A helical surface on which leucines, isoleucines and a tryptophan lie among acidic, basic and amide side chains poses an awkward chemical problem: a binder has to cover the greasy parts without stranding the polar groups away from water. That was the site on this target, a bacterial ATP-cone domain-containing protein, and the binder was a nanobody. The structures and binding effects described here, however plausible, were only predicted, never measured.

Target sequence: MDQGVQVKKRDDGTLQPFDRNKVYNSLTAAGVMSNEAECLTVLMEHWVTRNAQSQVVKSSDIRGILIELLKILNPQVATVFESYKKP

Starting nanobody: EVQLVESGGGLVQPGGSLRLSCAASGRTDDIDVFGWFRQAPGQEREFVALIGLSDDITDYSDSAKGRFTISRDNAKNTVYLQMNSLKPEDTGVYFCAAMQLSRHPVDYWGQGTQVTVSS

Predicted starting complex, target first:
């Protein structure tokens, strides 16, 4: 896991280290079962490592990818996840 | 520009086993996830299993858990679905899929292979 990758926040453009727990917790909060949330979190870790541009990825891209995966895997949960907003 | 060819389907009695193969060719470097889906007559296509770039990243539908195993052989660019303890409810056309992860993913589908479980 590359701990140097930064996530660019959509609302203010600030950079924060990639935090897999934020991905995992957002999925379980939307109703994704723990084993599937872990699978999706690991997929995102790999994606982030492969796709970071100068060690930066956008939070909006992470969210968009998760939405599209959930639409394939569990459309009902995808609907809940799309409506979920974090402060 | 990814081609997926399924094989291994057939007729089997309940309790039997089948192993499906999906050979991938073309520009596979950008594929992040492979999966298996199935469609029974008169039903919508449903998710069965997925596997990521790492062979240890797998997920299964509730109906597949404990009975089916997805795996891959990167040297052969091939994904497998081992199906055990087959039930008549597993009958359908099984499709292989390849996905590039993005906000607008590109999906590639095989032609499908028929699986029939009949007592």
């Amino acid at each position: 896991m590359d701990q140097g990758v930064q996530v660019k926040k959509r609302d203010d453009g600030t950079l924060q280290p990639f935090d897999r727990n934020k991905v995992y917790n957002s999925l379980t909060a939307a109703g994704v079962m723990s084993n599937e949330a872990e699978c999706l979190t690991v997929l995102m870790e790999h994606w982030v490592t492969r796709n970071a541009q100068s060690q930066v990825v956008k939070s909006s891209d992470i969210r968009g990818i998760l939405i599209e995966l959930l639409k394939i895997l569990n459309p009902q949960v995808a609907t809940v996840f799309e409506s979920y907003k974090k402060p | 520009e990814v081609q997926l060819v399924e094989s291994g389907g057939g007729l089997v009695q309940p309790g039997g086993s089948l192993r499906l193969s999906c050979a991938a060719s073309g520009r596979t470097d950008d594929i992040d996830v492979f999966g298996w889906f199935r469609q029974a007559p008169g039903q919508e296509r449903e998710f069965v299993a997925l596997i990521g770039l790492s062979d240890d990243i797998t997920d299964y539908s509730d109906s597949a858990k404990g009975r089916f195993t997805i795996s891959r052989d990167n040297a052969k660019n091939t994904v497998y679905l081992q199906m055990n303890s087959l039930k008549p409810e597993d009958t359908g056309v099984y499709f292989c899929a390849a996905m590039q992860l993005s906000r607008h993913p590109v999906d590639y589908w095989g032609q499908g292979t028929q699986v029939t479980v009949s007592s």

Residues are numbered sequentially along each chain, without an antibody scheme. In the starting model, the nanobody's CDR1 formed a salt bridge from Asp32 to the target's Arg50. CDR2 lay over the target's Cys39, Val42, Leu43 and His46, while CDR3 reached its Trp47, Ile65, Glu68, Leu69 and Ile72. The framework residues Phe37 and Phe47 covered the target's Ile72 and Leu73. Each mutant was built on the baseline, the best design up to that point, and compared with it.

The first mutant combined Asp30→Gly in CDR1, Ser54→Arg in CDR2, and Ser102→Gly and Arg103→Lys in CDR3, and our model estimated that it diminished binding. Of the original residues, only Arg103 had made substantial contact, lying against the target's Ser60, Asp61 and Gly64. The mutant could not be placed reliably on the target, so neither its contacts nor the responsible mutation could be identified. The starting design remained the baseline.

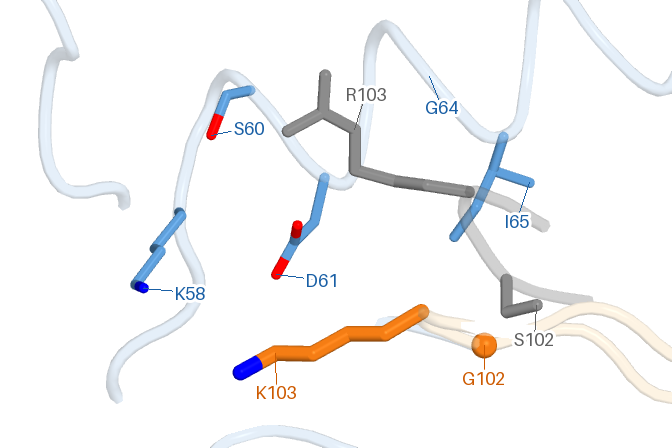
Arg103→Lys and Ser102→Gly, laid onto the earlier pose near target Ser60, Asp61, Gly64 and Ile65, with old side chains in gray, new ones in orange and target residues in blue. In every panel, a dashed line is a polar contact in that particular model; the discussion ignores those that don't recur across predictions.

Under Pro105→Leu in CDR3, predicted binding was far better. The proline had touched only the target's Glu68, whereas the leucine also reached Leu69 and Ile72, and the nanobody's Phe37 gained contact with target Leu73. A longer aliphatic side chain probably covered hydrophobic helix surface that the compact proline ring had left open. This mutant became the baseline.

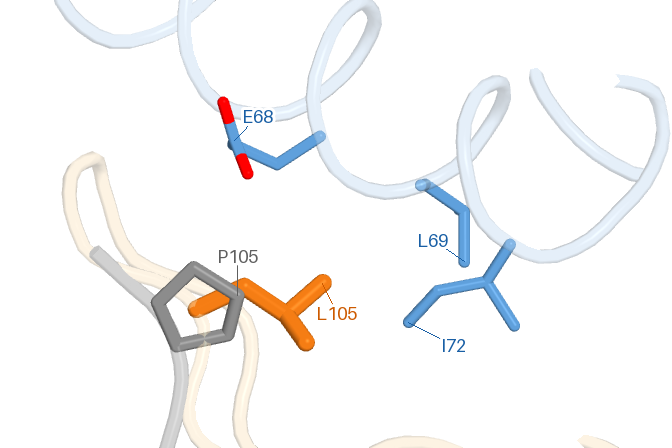
Pro105→Leu beside target Glu68, Leu69 and Ile72.

Arg103→His, in the same loop, was classed by the model as affinity-reducing. In this baseline the arginine only grazed the target's Ser60, Asp61, Ile65 and Glu68. The histidine made no lasting contact, and the nanobody's Phe37 lost target Leu73. A long cation may have been useful near those acidic residues, though such faint contacts explained the loss poorly. Arg103 stayed.

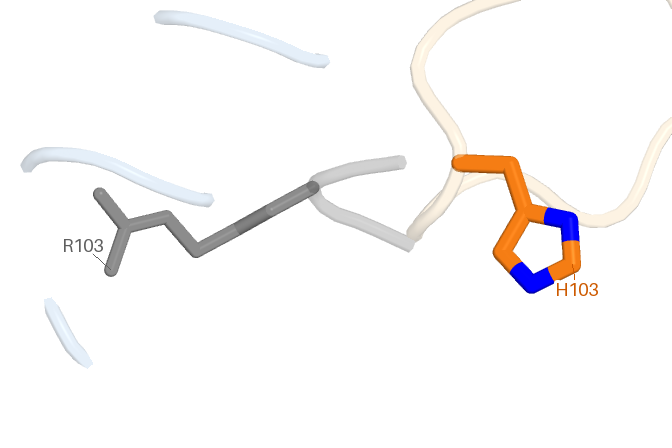
Arg103→His, with the old binder laid onto the new pose and no target residue close enough to draw.

With Leu53→Ser in CDR2, predicted binding stayed about where it was. The leucine had rested against the target's Arg50. The serine gave that up, while the neighbouring Ser54 settled against target His46. Either the leucine contributed little or the new contact compensated, and the baseline was unchanged.

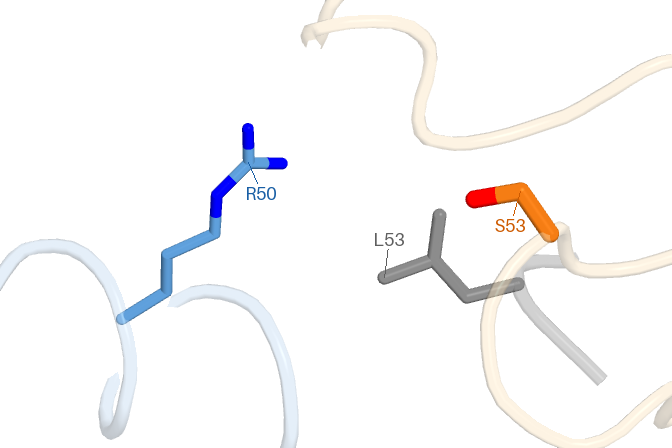
Leu53→Ser near target Arg50.

The CDR1 mutant Asp32→Trp had a computed affinity far below the baseline's. The salt bridge to the target's Arg50 disappeared, and the indole lay instead among target Leu43, Trp47, Ile65 and Leu69. Those look like good partners for a tryptophan, but the nanobody's Leu101 already used much of that surface and now lost Leu69. The mutation seems to have traded a charge pair for competition with CDR3, and it was dropped.

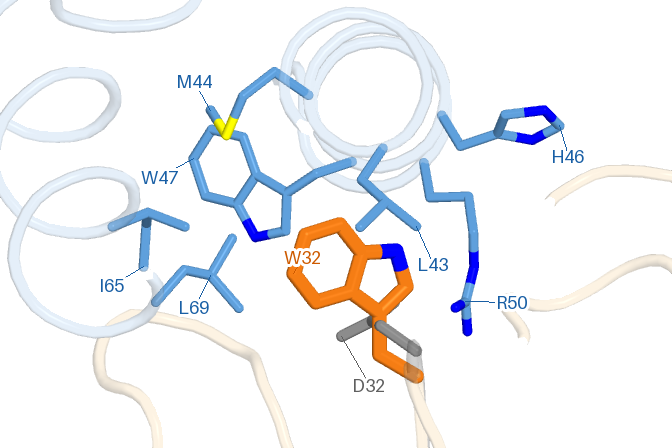
Asp32→Trp among target Leu43, Trp47, Arg50, Ile65 and Leu69.

Introduced into CDR2, Ile57→Val left the predicted affinity essentially conserved. One carbon shorter, the valine still met the target's Val42 and Leu43 but no longer reached His46, which the nanobody's isoleucine had touched. That contact apparently mattered little. The baseline kept its isoleucine.

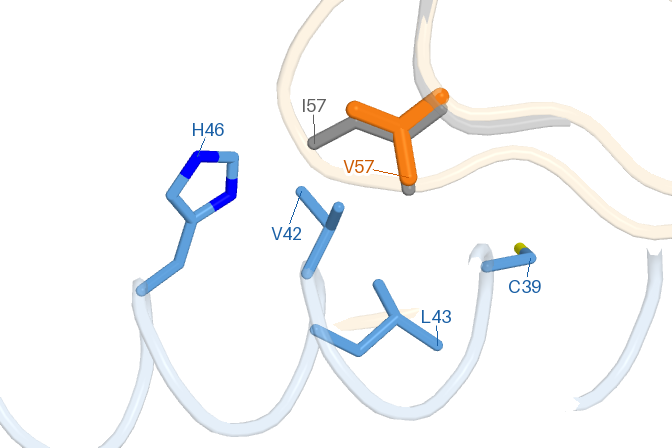
Ile57→Val beside target Val42, Leu43 and His46.

Our model estimated that Gly52→Asp, also in CDR2, weakened binding. The glycine had only brushed the target's Leu43. The aspartate pressed against it and hydrogen-bonded to target His46, which the nanobody's Ser54 now touched too. Stripping water from a carboxylate beside a leucine probably cost more than the hydrogen bond returned, and the mutation was not kept.

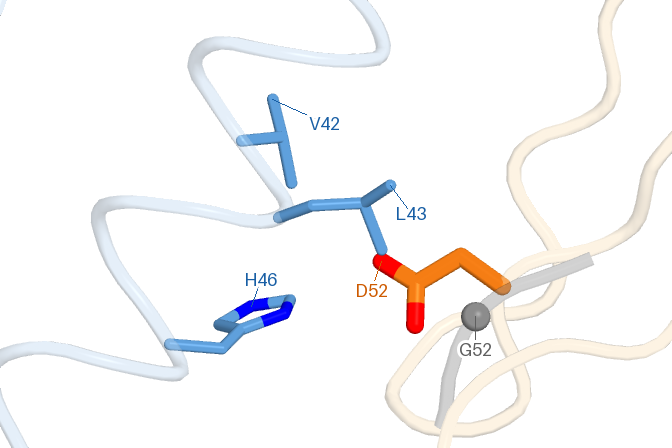
Gly52→Asp near target Val42, Leu43 and His46.

Under Asp32→Val, Asp59→His, Arg103→Asn and Asp107→Ser together, predicted binding was far worse. Asp32 had bridged to the target's Arg50, Asp59 had sat against its Cys39 and the like-charged Glu36, Arg103 had made only glancing contacts, and Asp107 had touched its Ile72. No trustworthy arrangement emerged for this complex. Losing the salt bridge was a plausible contributor, but the mutations could not be separated, and all were discarded.

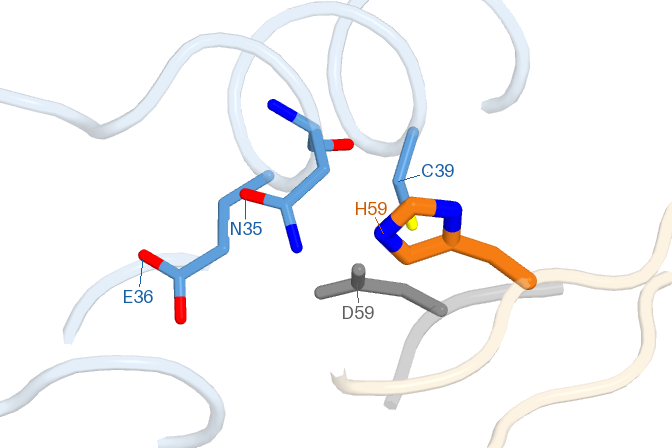
Asp59→His near target Asn35, Glu36 and Cys39.

The mutant carrying Gly52→Leu and Ser54→Phe in CDR2, with Met99→Ile and Ser102→Gly in CDR3, was classed by the model as affinity-enhancing. Leu52 spread across the target's Cys39, Val42 and Leu43, where glycine had offered almost nothing. Phe54 covered target Leu43 and His46, which the serine had not engaged, and Ile99 kept the methionine's contact with target Ile72.

Where Ser102 had skimmed the target's Ile65, Gly102 made a backbone hydrogen bond to its Trp47. The nanobody's Leu101 also gained target Leu43 and a backbone hydrogen bond to Arg50. Added hydrophobic coverage and a resettled CDR3 could both have helped, so no single mutation could take the credit. All four entered the baseline.

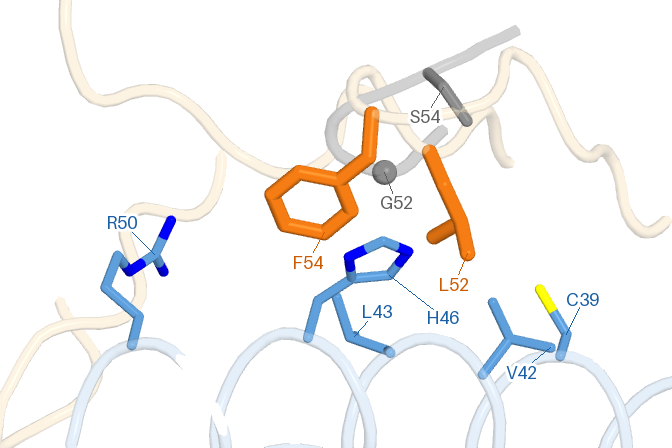
Gly52→Leu and Ser54→Phe near target Cys39, Val42, Leu43 and His46.

With Val33→Ala in CDR1, predicted binding hardly moved. The alanine fell short of the target's Leu43, which the valine had touched, and the nanobody's Leu50 lost target Cys39. With Leu52, Phe54 and Leu101 of the baseline also surrounding Leu43, the valine was perhaps redundant. The baseline stood.

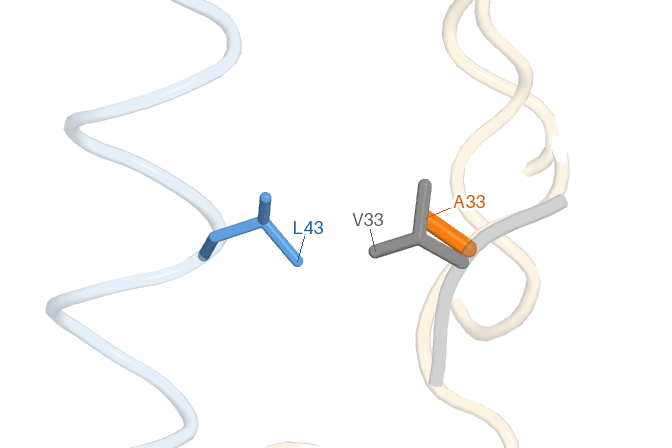
Val33→Ala near target Leu43.

For the CDR3 mutant Leu101→Gly, computed affinity fell relative to the baseline. The leucine had spanned the target's Leu43 and Leu69 and hydrogen-bonded through its backbone to Arg50, whereas glycine merely skimmed Arg50. The nanobody's Ile99 and Leu105 found new contacts, but its Leu105 and Trp109 lost target Ile72 and its Phe47 lost Leu73. Removing a side chain that bridged two helices seemingly unsettled the surrounding interface, so Leu101 stayed.

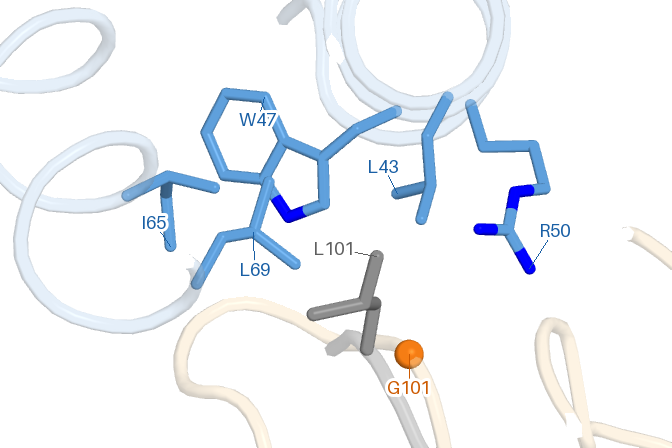
Leu101→Gly among target Leu43, Trp47, Arg50 and Leu69.

Introduced together, Asp32→Trp, Phe54→Ser, Asp59→Thr and Leu101→Trp severely compromised the predicted affinity. Trp32 again gave up the bridge to the target's Arg50 for its Leu43, Trp47 and Leu69, while Trp101 abandoned those leucines and lay against Trp47 and Arg50. Ser54 kept only a trace of the phenylalanine's contact with target His46. Thr59 still touched target Cys39 but lacked the aspartate's hydrogen bond to Asn35, and the nanobody's Leu52 slipped off Cys39 and Val42. Asp32→Trp alone had been very costly in an earlier baseline and might account for much of this. None was retained.

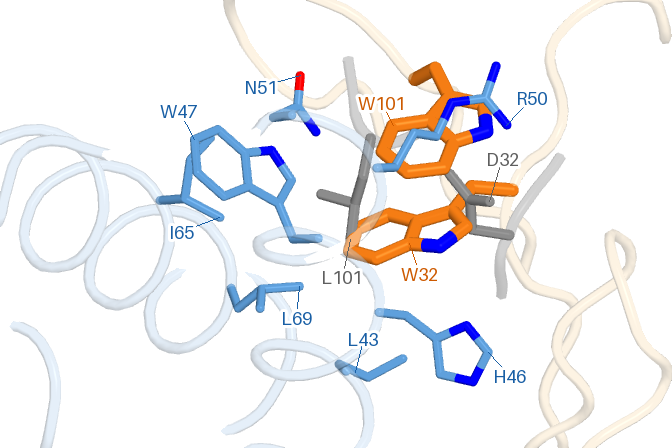
Leu101→Trp and Asp32→Trp near target Leu43, Trp47, Arg50 and Leu69.

Our model estimated that Asp32→Glu, Asp59→Tyr, Leu101→Tyr and Gly102→Ser jointly reduced binding. Glu32 preserved the salt bridge to the target's Arg50 and added a hydrogen bond to His46. Tyr59 touched target Cys39 but lost Asn35, and Ser102 lacked the glycine's backbone bond to target Trp47. Tyr101 hydrogen-bonded to the backbone of target Leu43 and lay against His46 and Trp47, leaving Leu69. Keeping the charge pair was evidently not enough, although the loss could not be assigned to any one mutation. The baseline held.

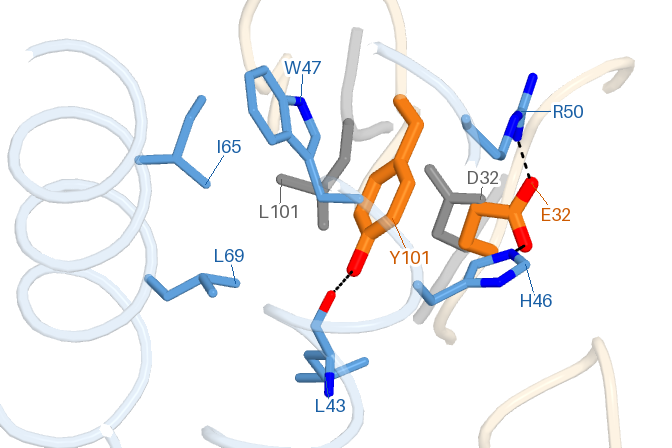
Leu101→Tyr and Asp32→Glu near target Leu43, His46, Trp47 and Arg50.

Under Ile57→Ser, predicted binding was largely unaffected. By now the isoleucine touched only the target's Val42, and the serine just grazed Cys39. The nanobody's Leu50 and Leu52 lost some contact with those residues, while its Ile99 gained target Leu69. As with valine, shortening this side chain cost little, and the baseline was unchanged.

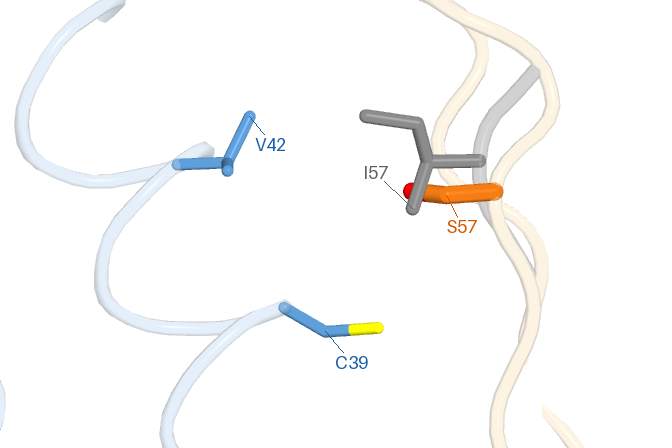
Ile57→Ser near target Cys39 and Val42.

The model classed Leu52→Phe as strongly affinity-reducing. The leucine had covered the target's Cys39, Val42 and Leu43. The ring kept the latter two but exchanged Cys39 for His46, and the nanobody's Asp59 came away from target Asn35 and Glu36. New CDR3 contacts with target Asn51 and Ile65 did not compensate. Taken with the aspartate result, this suggested a space suited to a nonpolar side chain of moderate size, with a rigid ring displacing its neighbours. Leu52 stayed.

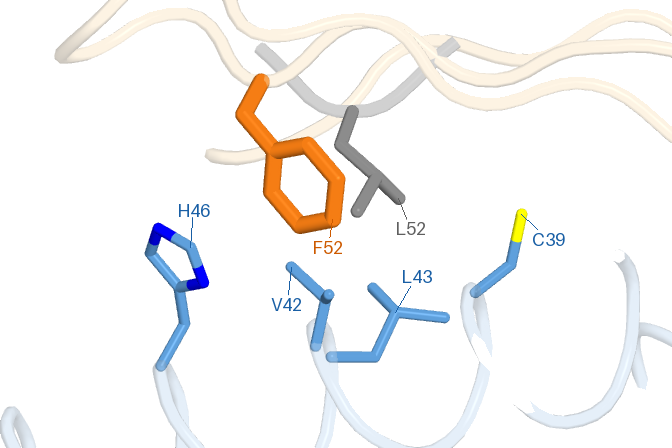
Leu52→Phe against target Cys39, Val42, Leu43 and His46.

With Ile57→Leu, predicted binding went up. Both isomers touched the target's Val42, and the only new contact was a distant one, between the nanobody's Ile99 and target Leu69. That had also appeared with serine at position 57, without benefit, so the contacts did not explain the gain. Leucine's different branching may simply have fitted better. This mutant became the baseline.

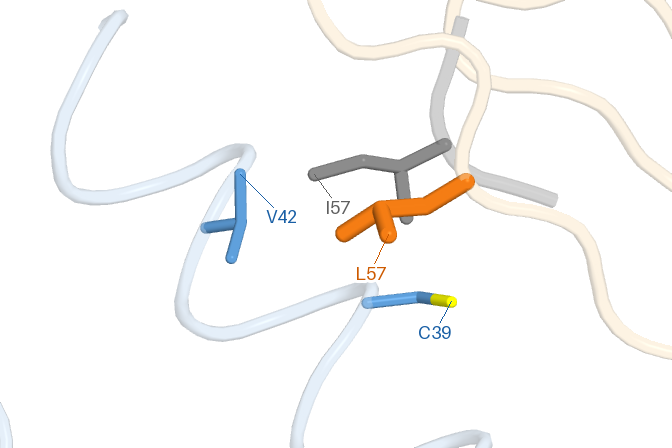
Ile57→Leu beside target Cys39 and Val42.

The CDR1 mutant Asp30→Ser roughly matched the baseline in computed affinity. Neither residue engaged the target in any sustained way, so removing this charge presumably changed little at the interface. The baseline kept Asp30.

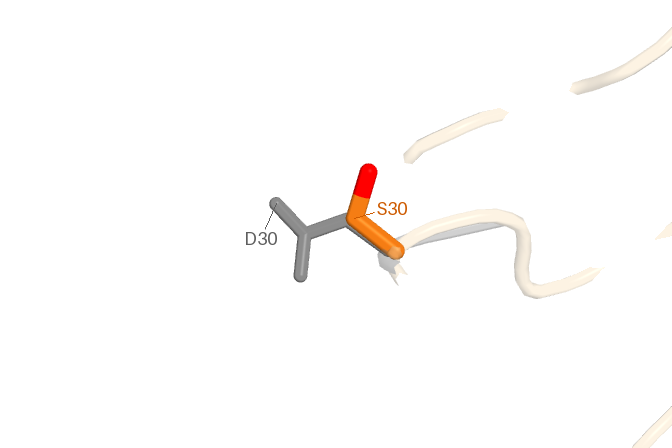
Asp30→Ser, with no target residue close enough to draw.

Introduced into CDR3, Asp107→Tyr lowered the predicted affinity. The tyrosine touched the target's Ile72, as the aspartate had, but the nanobody's Ile99 lost both Leu69 and Ile72, and its Asp55 lost a hydrogen bond to target His46. Gains by its Phe54, Leu101 and Leu105 did not make up the difference. The ring probably crowded a patch that was already well covered, and it was not kept.

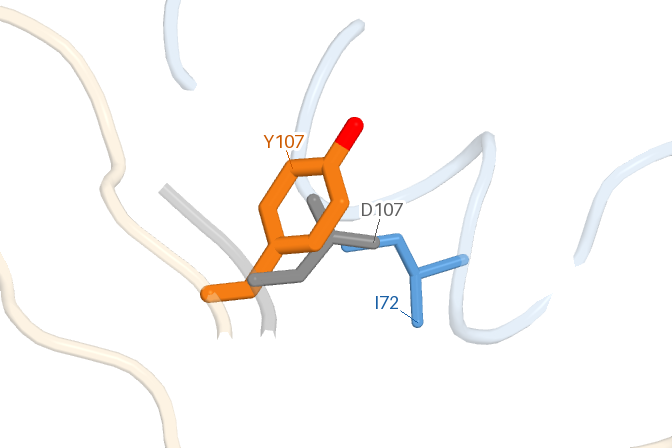
Asp107→Tyr beside target Ile72.

The best design overall was therefore the baseline reached with Ile57→Leu, which also carried Gly52→Leu, Ser54→Phe, Met99→Ile, Ser102→Gly and Pro105→Leu. It was predicted to bind far better than the starting nanobody, and its interface was modelled with confidence.

Final nanobody: EVQLVESGGGLVQPGGSLRLSCAASGRTDDIDVFGWFRQAPGQEREFVALILLFDDLTDYSDSAKGRFTISRDNAKNTVYLQMNSLKPEDTGVYFCAAIQLGRHLVDYWGQGTQVTVSS

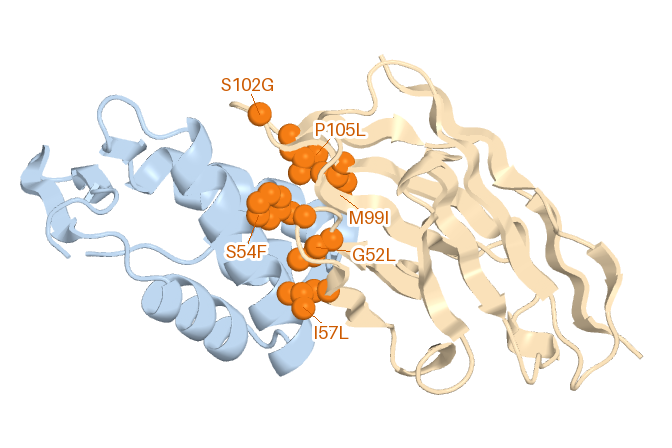
The final complex, with the target in pale blue, the nanobody in pale orange and the side chains that differ from the start as orange spheres.

For this target, the predictions favored aliphatic side chains fitted to two neighbouring hydrophobic patches. On the target's Leu69, Ile72 and Leu73, the clearest gain came from the nanobody's Leu105, working alongside Ile99 and the framework aromatics Phe37, Phe47 and Trp109. On the target's Cys39, Val42 and Leu43, the preferred residues were leucines at nanobody positions 52 and 57, with Leu101 linking the two patches. Phe54 over target His46 and Gly102 bonded to target Trp47 belonged to the favored design, though neither was tested alone.

Around those patches, the predictions favored an acid at nanobody position 32 facing the target's Arg50, and arginine over histidine at 103. The nanobody's Asp59 hydrogen-bonded to target Asn35 despite the nearby Glu36, but was only ever replaced in combination. Nanobody positions 30, 33, 53 and 57 tolerated smaller residues. The things to avoid were a carboxylate at 52, removal of the side chain at 101, and aromatic rings at 32, 52 or 107, where they appeared to displace contacts that the nanobody already made.